Client: How can a binder cover a greasy patch while satisfying the mixed charges around it? That is the problem at this largely helical site on a SnoaL-like domain-containing protein from Hyphomicrobiales.

The target is: MPALSPQSEKAHPEISHTEGGKPVMHGVDVVKNVYDAYAKRDIVGAMAHCSDDVVFRWVAEPEAPYIGTGNGKHEFLARLVALDRDFEYRRFVPVDIVDGGDKIAAQVEIHLTRRTTGRELVMRTADFWTIRDGKVIEMVEYYDTALAASVL

The starting 85-residue minibinder is: NLEELEFLKDIIQIIIRKAKNYPEKVEEFFKLVTKYFKLKDPLWKEAKKIYKKYKKKGDFGDEYIKELKELLKKVEKEIKELEKQ

Folding the sequences together gives this model.
């Protein structure tokens, strides 16, 4: 679970198109809502946007810190617990979001403090989201493994 | 067992931080832990008892945090005892 800093004051639009008389949530808006939930430290809100069988992957070389795959909300929550153990999340900044419809890419800056040392750092990630039926079904995250190793 | 106690330690520390910074988020986190994890340790039962006490009072403030810190010490002691085995 991220220990988030306050998010940018930029507006987060709730944009939807109507089909058959009901709003249809676009993939990019789902992702924006997840990032907004992270920024507000609203893990329940973030998880509500995910399918029950969502898959999370942190991709790097086999010996990199924090690599792995999480299957389902249970494993995602367990990983958030481990990350919160190690880091205080001061600020969560989605710098850019690329709207590919059901595929969303985002550049993120995560401002962290290593709890045991007090060292401050900025982790930059590339996140790739897959959306189906208004829910996140997969998120793949690439991160700076050299930085991660250096702060351990 | 040791693995469950280590996880419980992490959970209690998260709850303490939430109570300090986002007390309105304590209940939802507690419900998530209960929903997704089947923690069996007696110290988790103690955590639930403390939670119920302060939920009934409607106040996840300093006294709640104080009792959680005492529970955390108990968890840390049990971890050390198991590590000697």
């Amino acid at each position: 679970m991220p220990a988030l800093s306050p998010q940018s004051e930029k507006a987060h639009p709730e944009i939807s198109h109507t089909e058959g008389g009901k709003p249809v949530m676009h993939g990019v808006d789902v992702v924006k809502n997840v990032y907004d939930a992270y920024a507000k430290r609203d893990i329940v809100g973030a998880m509500a946007h995910c399918s029950d069988d969502v898959v999370f992957r942190w991709v790097a070389e086999p010996e990199a810190p924090y690599i792995g795959t999480g299957n389902g909300k249970h494993e995602f929550l367990a990983r958030l617990v481990a990350l919160d153990r190690d880091f205080e999340y001061r600020r969560f900044v989605p710098v850019d979001i690329v709207d590919g419809g059901d595929k969303i890419a985002a550049q993120v800056e995560i401002h962290l403090t290593r709890r045991t040392t007090g060292r401050e750092l900025v982790m930059r990630t590339a996140d790739f989201w897959t959306i189906r039926d208004g829910k996140v079904i997969e998120m793949v995250e690439y991160y700076d493994t050299a930085l991660a190793a250096s702060v351990l | 067992n040791l693995e469950e106690l280590e996880f419980l330690k992490d959970i209690i520390q998260i709850i303490i931080r939430k109570a300090k910074n986002y007390p309105e988020k304590v209940e939802e986190f507690f419900k998530l832990v209960t929903k997704y994890f089947k923690l069996k340790d007696p110290l988790w039962k103690e955590a639930k008892k403390i939670y119920k006490k302060y939920k009934k009072k409607g106040d996840f403030g300093d006294e709640y945090i104080k009792e959680l810190k005492e529970l955390l010490k108990k968890v840390e002691k049990e971890i050390k005892e198991l590590e000697k085995q």

Consultant: Two binder helices lie across the target's nonpolar Val44, Met47, Leu77 and Val81, which are bordered by Arg41, Asp42, Asp84, Arg85 and Arg115. Every structure and binding effect here is a computed estimate, presumably sensible but never measured.

Client: The first trial mutates the binder's glutamate 28 to lysine and tyrosine 36 to glutamate, both in the second helix.

Consultant: Predicted binding is weaker, so the start remains our baseline. Lys28 turns a repulsion from target Asp42 into a salt bridge. Glu36 hydrogen-bonds to the backbone of target His74, but loses the tyrosine's packing against Met47 and Lys73. Their separate effects are unclear.

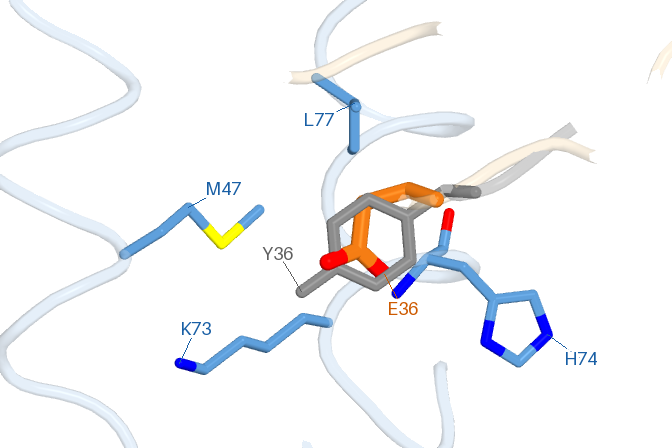
Tyrosine 36 to glutamate, with the old side chain gray, the new one orange, and target Met47, Lys73, His74 and Leu77 blue. Throughout, dashed lines are the polar contacts of just the one model drawn; the discussion ignores those that don't recur across predictions.

Client: What about tyrosine 36 to glutamate with lysine 25 to leucine?

Consultant: This pair is predicted to bind more tightly and becomes the baseline. Glu36 behaves as before. In the second helix, Leu25 rests against target Asp42, which lysine only grazes, and binder Lys18 gains a hydrogen bond to the backbone of target Arg41. Since both trials share Glu36, the difference lies with its partner mutation.

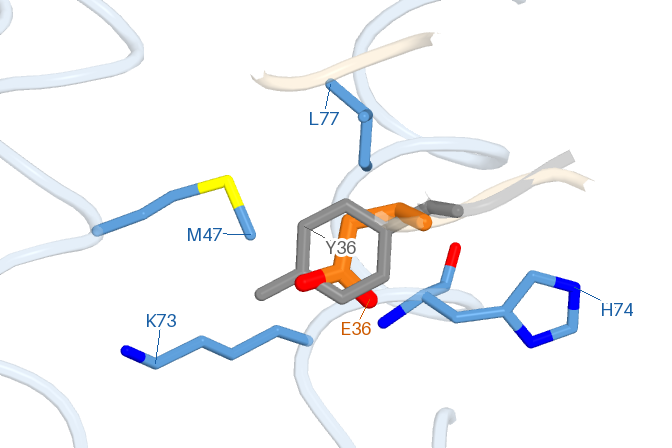
Tyrosine 36 to glutamate beside target Met47, Lys73, His74 and Leu77.

Client: And lysine 9 to arginine with tyrosine 22 to asparagine?

Consultant: That is predicted to be neutral, and neither is kept. Arg9, in the first helix, just brushes target Arg85. In the loop, Asn22 gives up the tyrosine's hydrogen bond and packing with target Arg41, so those contacts may be dispensable here.

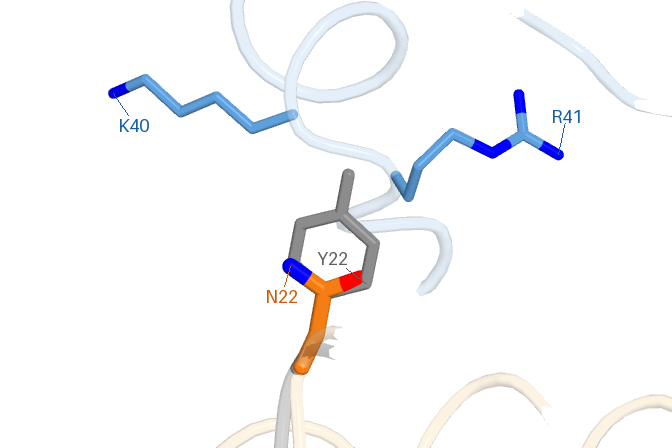
Tyrosine 22 to asparagine near target Lys40 and Arg41.

Client: Suppose we change leucine 25 to valine, glutamate 28 to valine, glutamate 36 to histidine and phenylalanine 37 to tryptophan.

Consultant: The result is a far poorer predicted binder, and we discard it. The original residues meet target Asp42, Val44, His74, Leu77 and Ala78, so much of the second helix's footprint changes at once. The variant cannot be placed reliably, leaving its contacts unknown.

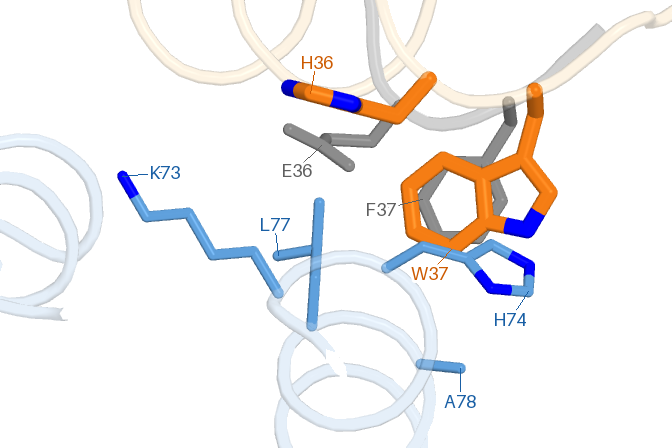
Phenylalanine 37 to tryptophan and glutamate 36 to histidine, overlaid on the earlier pose by target Lys73, His74, Leu77 and Ala78.

Client: How do aspartate 10 to phenylalanine and glutamate 36 to isoleucine fare?

Consultant: They underperform badly in silico and are dropped. Nonpolar side chains cannot reproduce Asp10's salt bridge from the first helix to target Arg85, or Glu36's hydrogen bond to target His74. That may explain the loss, though no trustworthy complex emerges.

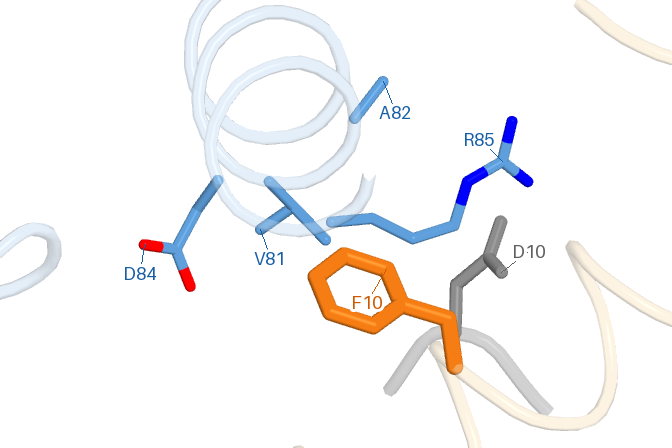
Aspartate 10 to phenylalanine near target Val81, Ala82, Asp84 and Arg85.

Client: Next are tyrosine 22 to phenylalanine, leucine 25 to glutamate, glutamate 28 to isoleucine and leucine 32 to alanine.

Consultant: Predicted binding is much weaker, so the baseline stands. Leu32, in the second helix, covers target Val44, Met47 and Leu77, and alanine probably leaves a gap. Glu25 could also repel target Asp42. With the variant's placement uncertain, both are inferences.

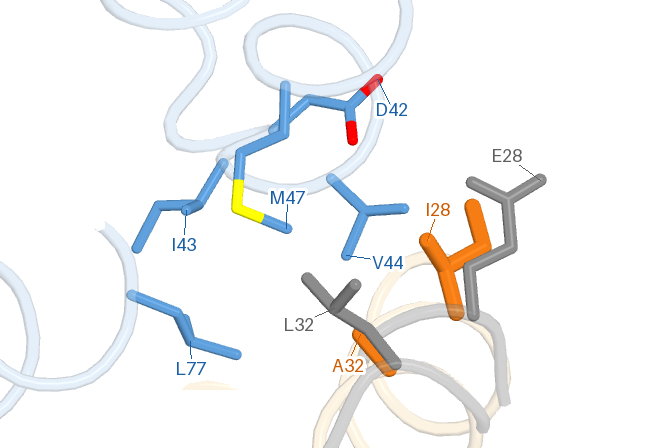
Leucine 32 to alanine and glutamate 28 to isoleucine by target Asp42, Val44, Met47 and Leu77.

Client: What of arginine 17 to leucine with glutamate 28 to arginine?

Consultant: Together they are predicted to be strongly deleterious, and are set aside. Arg28 might suit target Asp42, but leucine forfeits Arg17's salt bridge from the first helix to target Asp84. There is no dependable structure to check either idea against.

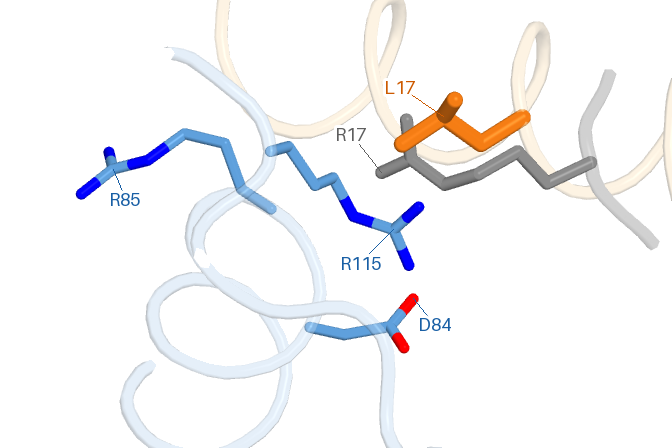
Arginine 17 to leucine beside target Asp84, Arg85 and Arg115.

Client: Consider arginine 17 to histidine, tyrosine 22 to phenylalanine, leucine 32 to valine and phenylalanine 37 to threonine.

Consultant: This variant is predicted to bind far more weakly and goes no further. Its position is unresolved, but it shrinks two side chains covering target Leu77 and probably loses the salt bridge to target Asp84.

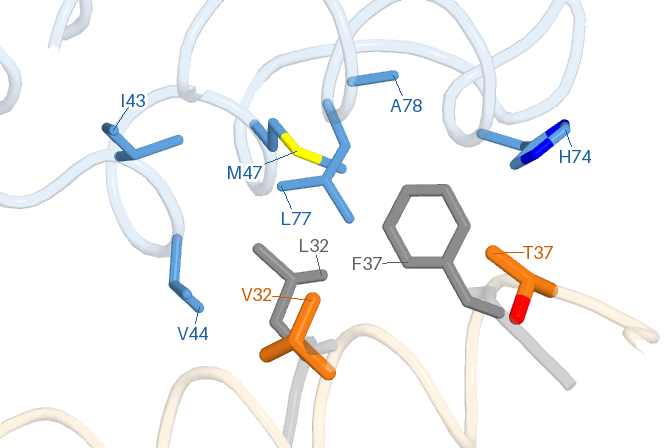
Leucine 32 to valine and phenylalanine 37 to threonine by target Val44, Met47, His74, Leu77 and Ala78.

Client: And glutamate 36 to glutamine with phenylalanine 37 to aspartate?

Consultant: Predicted binding is again much weaker, and we keep neither. Phe37 lies against target His74, Leu77 and Ala78, where burying a carboxylate would probably be costly. The new contacts cannot be assigned.

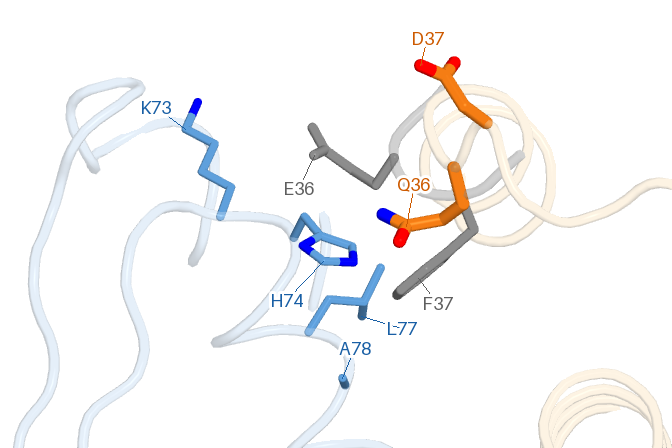
Glutamate 36 to glutamine and phenylalanine 37 to aspartate, overlaid on the earlier pose by target Lys73, His74, Leu77 and Ala78.

Client: What happens with leucine 32 to lysine and phenylalanine 37 to tyrosine?

Consultant: They underperform by a wide margin in silico, leaving the baseline unchanged. No convincing arrangement appears. Both positions face target Leu77, where a charge or hydroxyl may shed water without finding a polar partner.

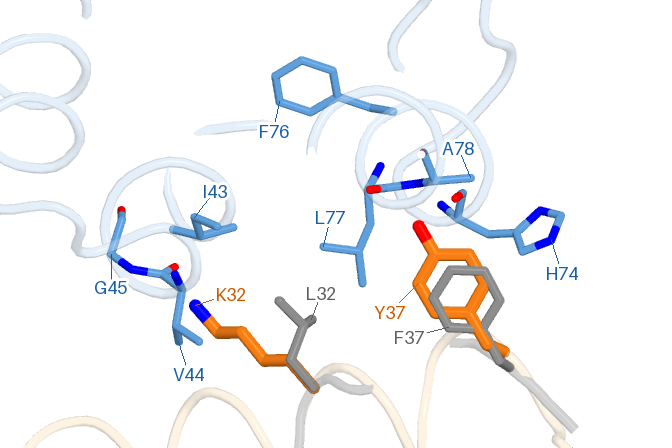
Phenylalanine 37 to tyrosine and leucine 32 to lysine near target Val44, His74, Leu77 and Ala78.

Client: How about lysine 9 to arginine with isoleucine 14 to threonine?

Consultant: This is a better predicted binder, and both mutations enter the baseline. In the first helix, Ile14 touches target Val81 and Asp84. Thr14 loses the former but hydrogen-bonds to the latter, and a hydroxyl plausibly suits that carboxylate better than hydrocarbon does. Arg9 makes no lasting contact, so threonine is the likelier cause, although it is not tested alone.

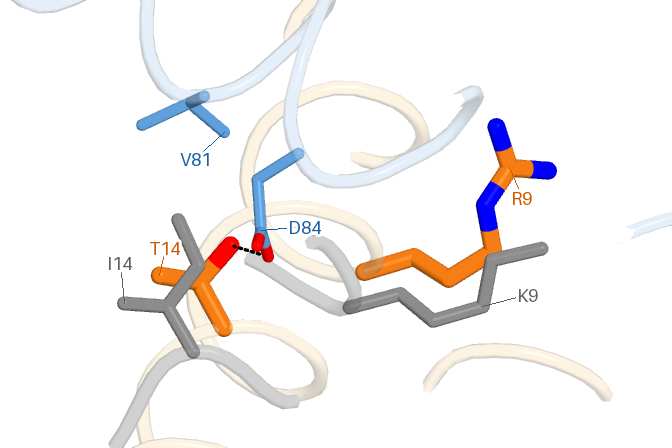
Isoleucine 14 to threonine and lysine 9 to arginine, with target Val81 and Asp84.

Client: Now take tyrosine 22 to phenylalanine, leucine 25 to arginine, leucine 32 to isoleucine and glutamate 36 to tyrosine.

Consultant: The set is predicted to be highly deleterious and is rejected. It removes the groups that hydrogen-bond to target Arg41 and His74, and may put a positive charge beside Arg41. Isoleucine's different branching could also disturb packing, but the modelled complex is too uncertain to tell.

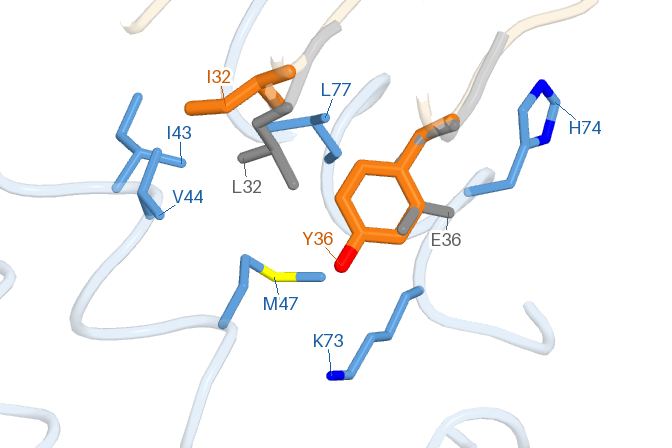
Leucine 32 to isoleucine and glutamate 36 to tyrosine by target Val44, Met47, His74 and Leu77.

Client: What about glutamate 6 to glutamine, isoleucine 11 to valine, lysine 20 to glutamate and glutamate 28 to lysine?

Consultant: Predicted binding is stronger, and all four carry forward. Positions 6 and 20 make no steady contact before or after, and position 11 still only skims target Val81. Lys28 replaces repulsion with a salt bridge to target Asp42. Meanwhile, binder Phe37 takes over from Phe7 on target Val81, and Leu32 leaves target Met47. The bridge is a tempting explanation, but it also forms in the losing first trial, so context or the other mutations presumably matter.

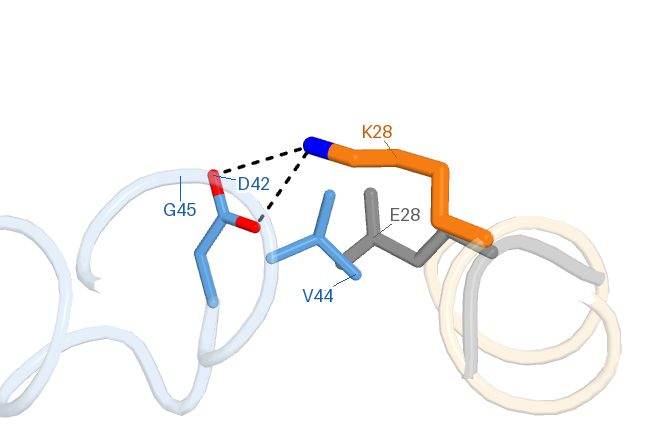
Glutamate 28 to lysine beside target Asp42, Val44 and Gly45.

Client: And arginine 17 to isoleucine with leucine 32 to alanine?

Consultant: That design is predicted to bind much more weakly and is not adopted. Ile17 leans on target Arg85 instead of bridging to Asp84, while Ala32 reaches target Val44 but no longer Leu77. Binder Thr14 and Tyr22 lose their hydrogen bonds too. A new bridge from binder Lys18 to Asp84 apparently cannot compensate.

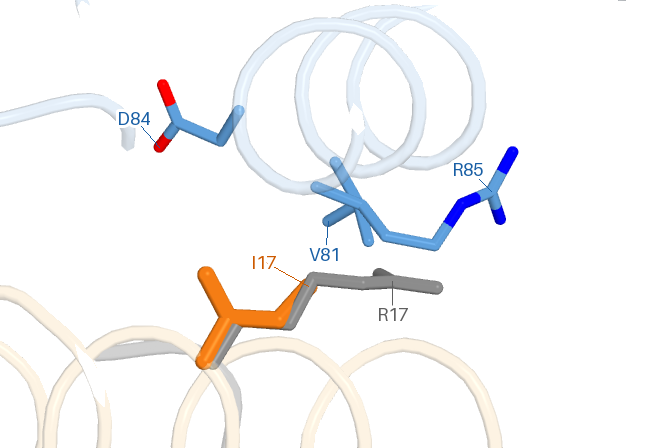
Arginine 17 to isoleucine near target Val81, Asp84 and Arg85, with the old binder overlaid on the new pose.

Client: How do valine 33 to tryptophan and phenylalanine 37 to methionine compare?

Consultant: They underperform in silico, so the baseline holds. In the second helix, Val33 hardly reaches target Leu77, whereas Trp33 settles against Val81, as binder Phe7 and Val11 now do. Met37 keeps target His74, Leu77 and Ala78 but loses Val81. These contacts do not readily explain the decline.

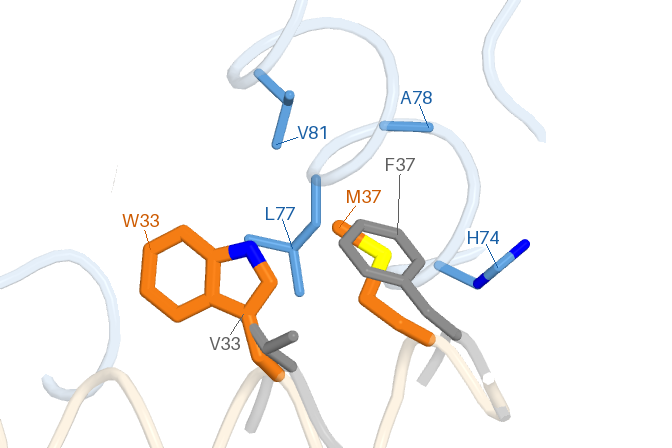
Phenylalanine 37 to methionine and valine 33 to tryptophan by target His74, Leu77, Ala78 and Val81.

Client: What about tyrosine 22 to glutamine and leucine 25 to alanine?

Consultant: They make a poorer predicted binder and are left out. Gln22 loses the hydrogen bond and packing with target Arg41, and Ala25 loses leucine's contact with Arg41 and Asp42. Since the earlier asparagine variant is tolerated, shortening Leu25, or uncovering Arg41 from both positions, may be the cost.

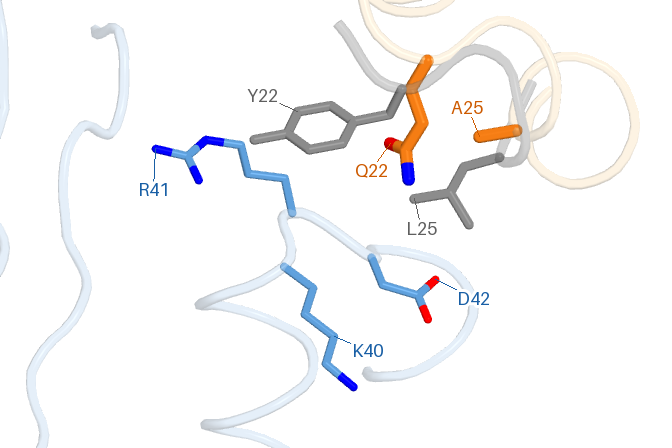
Tyrosine 22 to glutamine and leucine 25 to alanine near target Lys40, Arg41 and Asp42.

Client: And aspartate 10 to serine with lysine 18 to arginine?

Consultant: The pair is predicted to be deleterious, so neither stays. Ser10 touches target Arg85 without the salt bridge. Arg18, in the first helix, keeps the backbone hydrogen bond to target Arg41 and adds a bridge to Asp84, but brings like charge near Arg41, which loses its hydrogen bond to binder Tyr22. The losses seem to outweigh the gain.

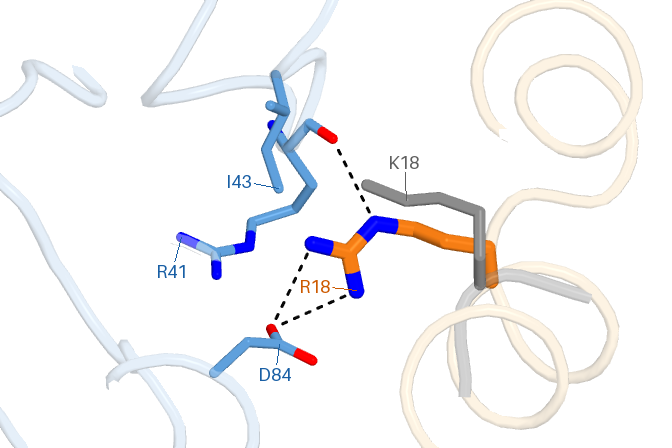
Lysine 18 to arginine beside target Arg41, Ile43 and Asp84.

Client: Which design comes out best overall?

Consultant: The baseline carrying Gln6, Arg9, Val11, Thr14, Glu20, Leu25, Lys28 and Glu36. It is a far better predicted binder than the start, with a confidently modelled interface.

Its sequence is: NLEELQFLRDVIQTIIRKAENYPELVEKFFKLVTKEFKLKDPLWKEAKKIYKKYKKKGDFGDEYIKELKELLKKVEKEIKELEKQ

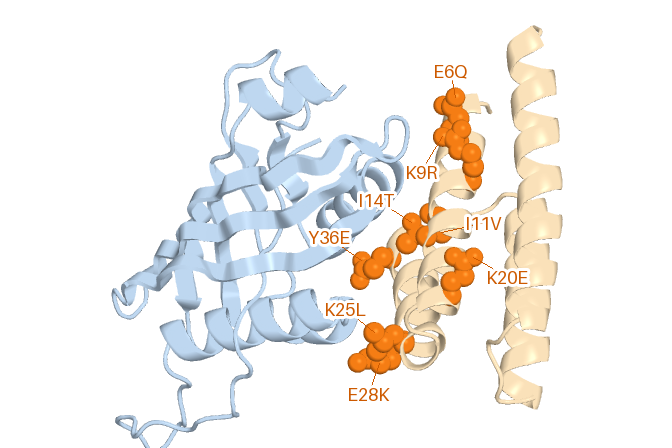
The final complex, with the target pale blue, the binder pale orange and side chains that differ from the start as orange spheres.

Client: So what does this target want from a binder?

Consultant: Mutations always come in groups here, so each preference is an inference. At the centre, the predictions favor substantial nonpolar side chains: binder Leu32 on target Val44 and Leu77, and Phe37 on His74, Leu77, Ala78 and Val81. Every variant replacing either underperforms in silico, even with similar chemistry.

Around the rim, they favor matched polar partners: binder Arg17 and Thr14 for target Asp84, Asp10 for Arg85 and, depending on context, Lys28 for Asp42. They also favor binder Leu25 against target Arg41 and Asp42, and Glu36 beside His74, while binder Tyr22 seems more negotiable.

They disfavor shrinking or charging the central pair, and giving up the salt bridges at binder positions 10 and 17. An added contact elsewhere is no assurance of stronger predicted binding.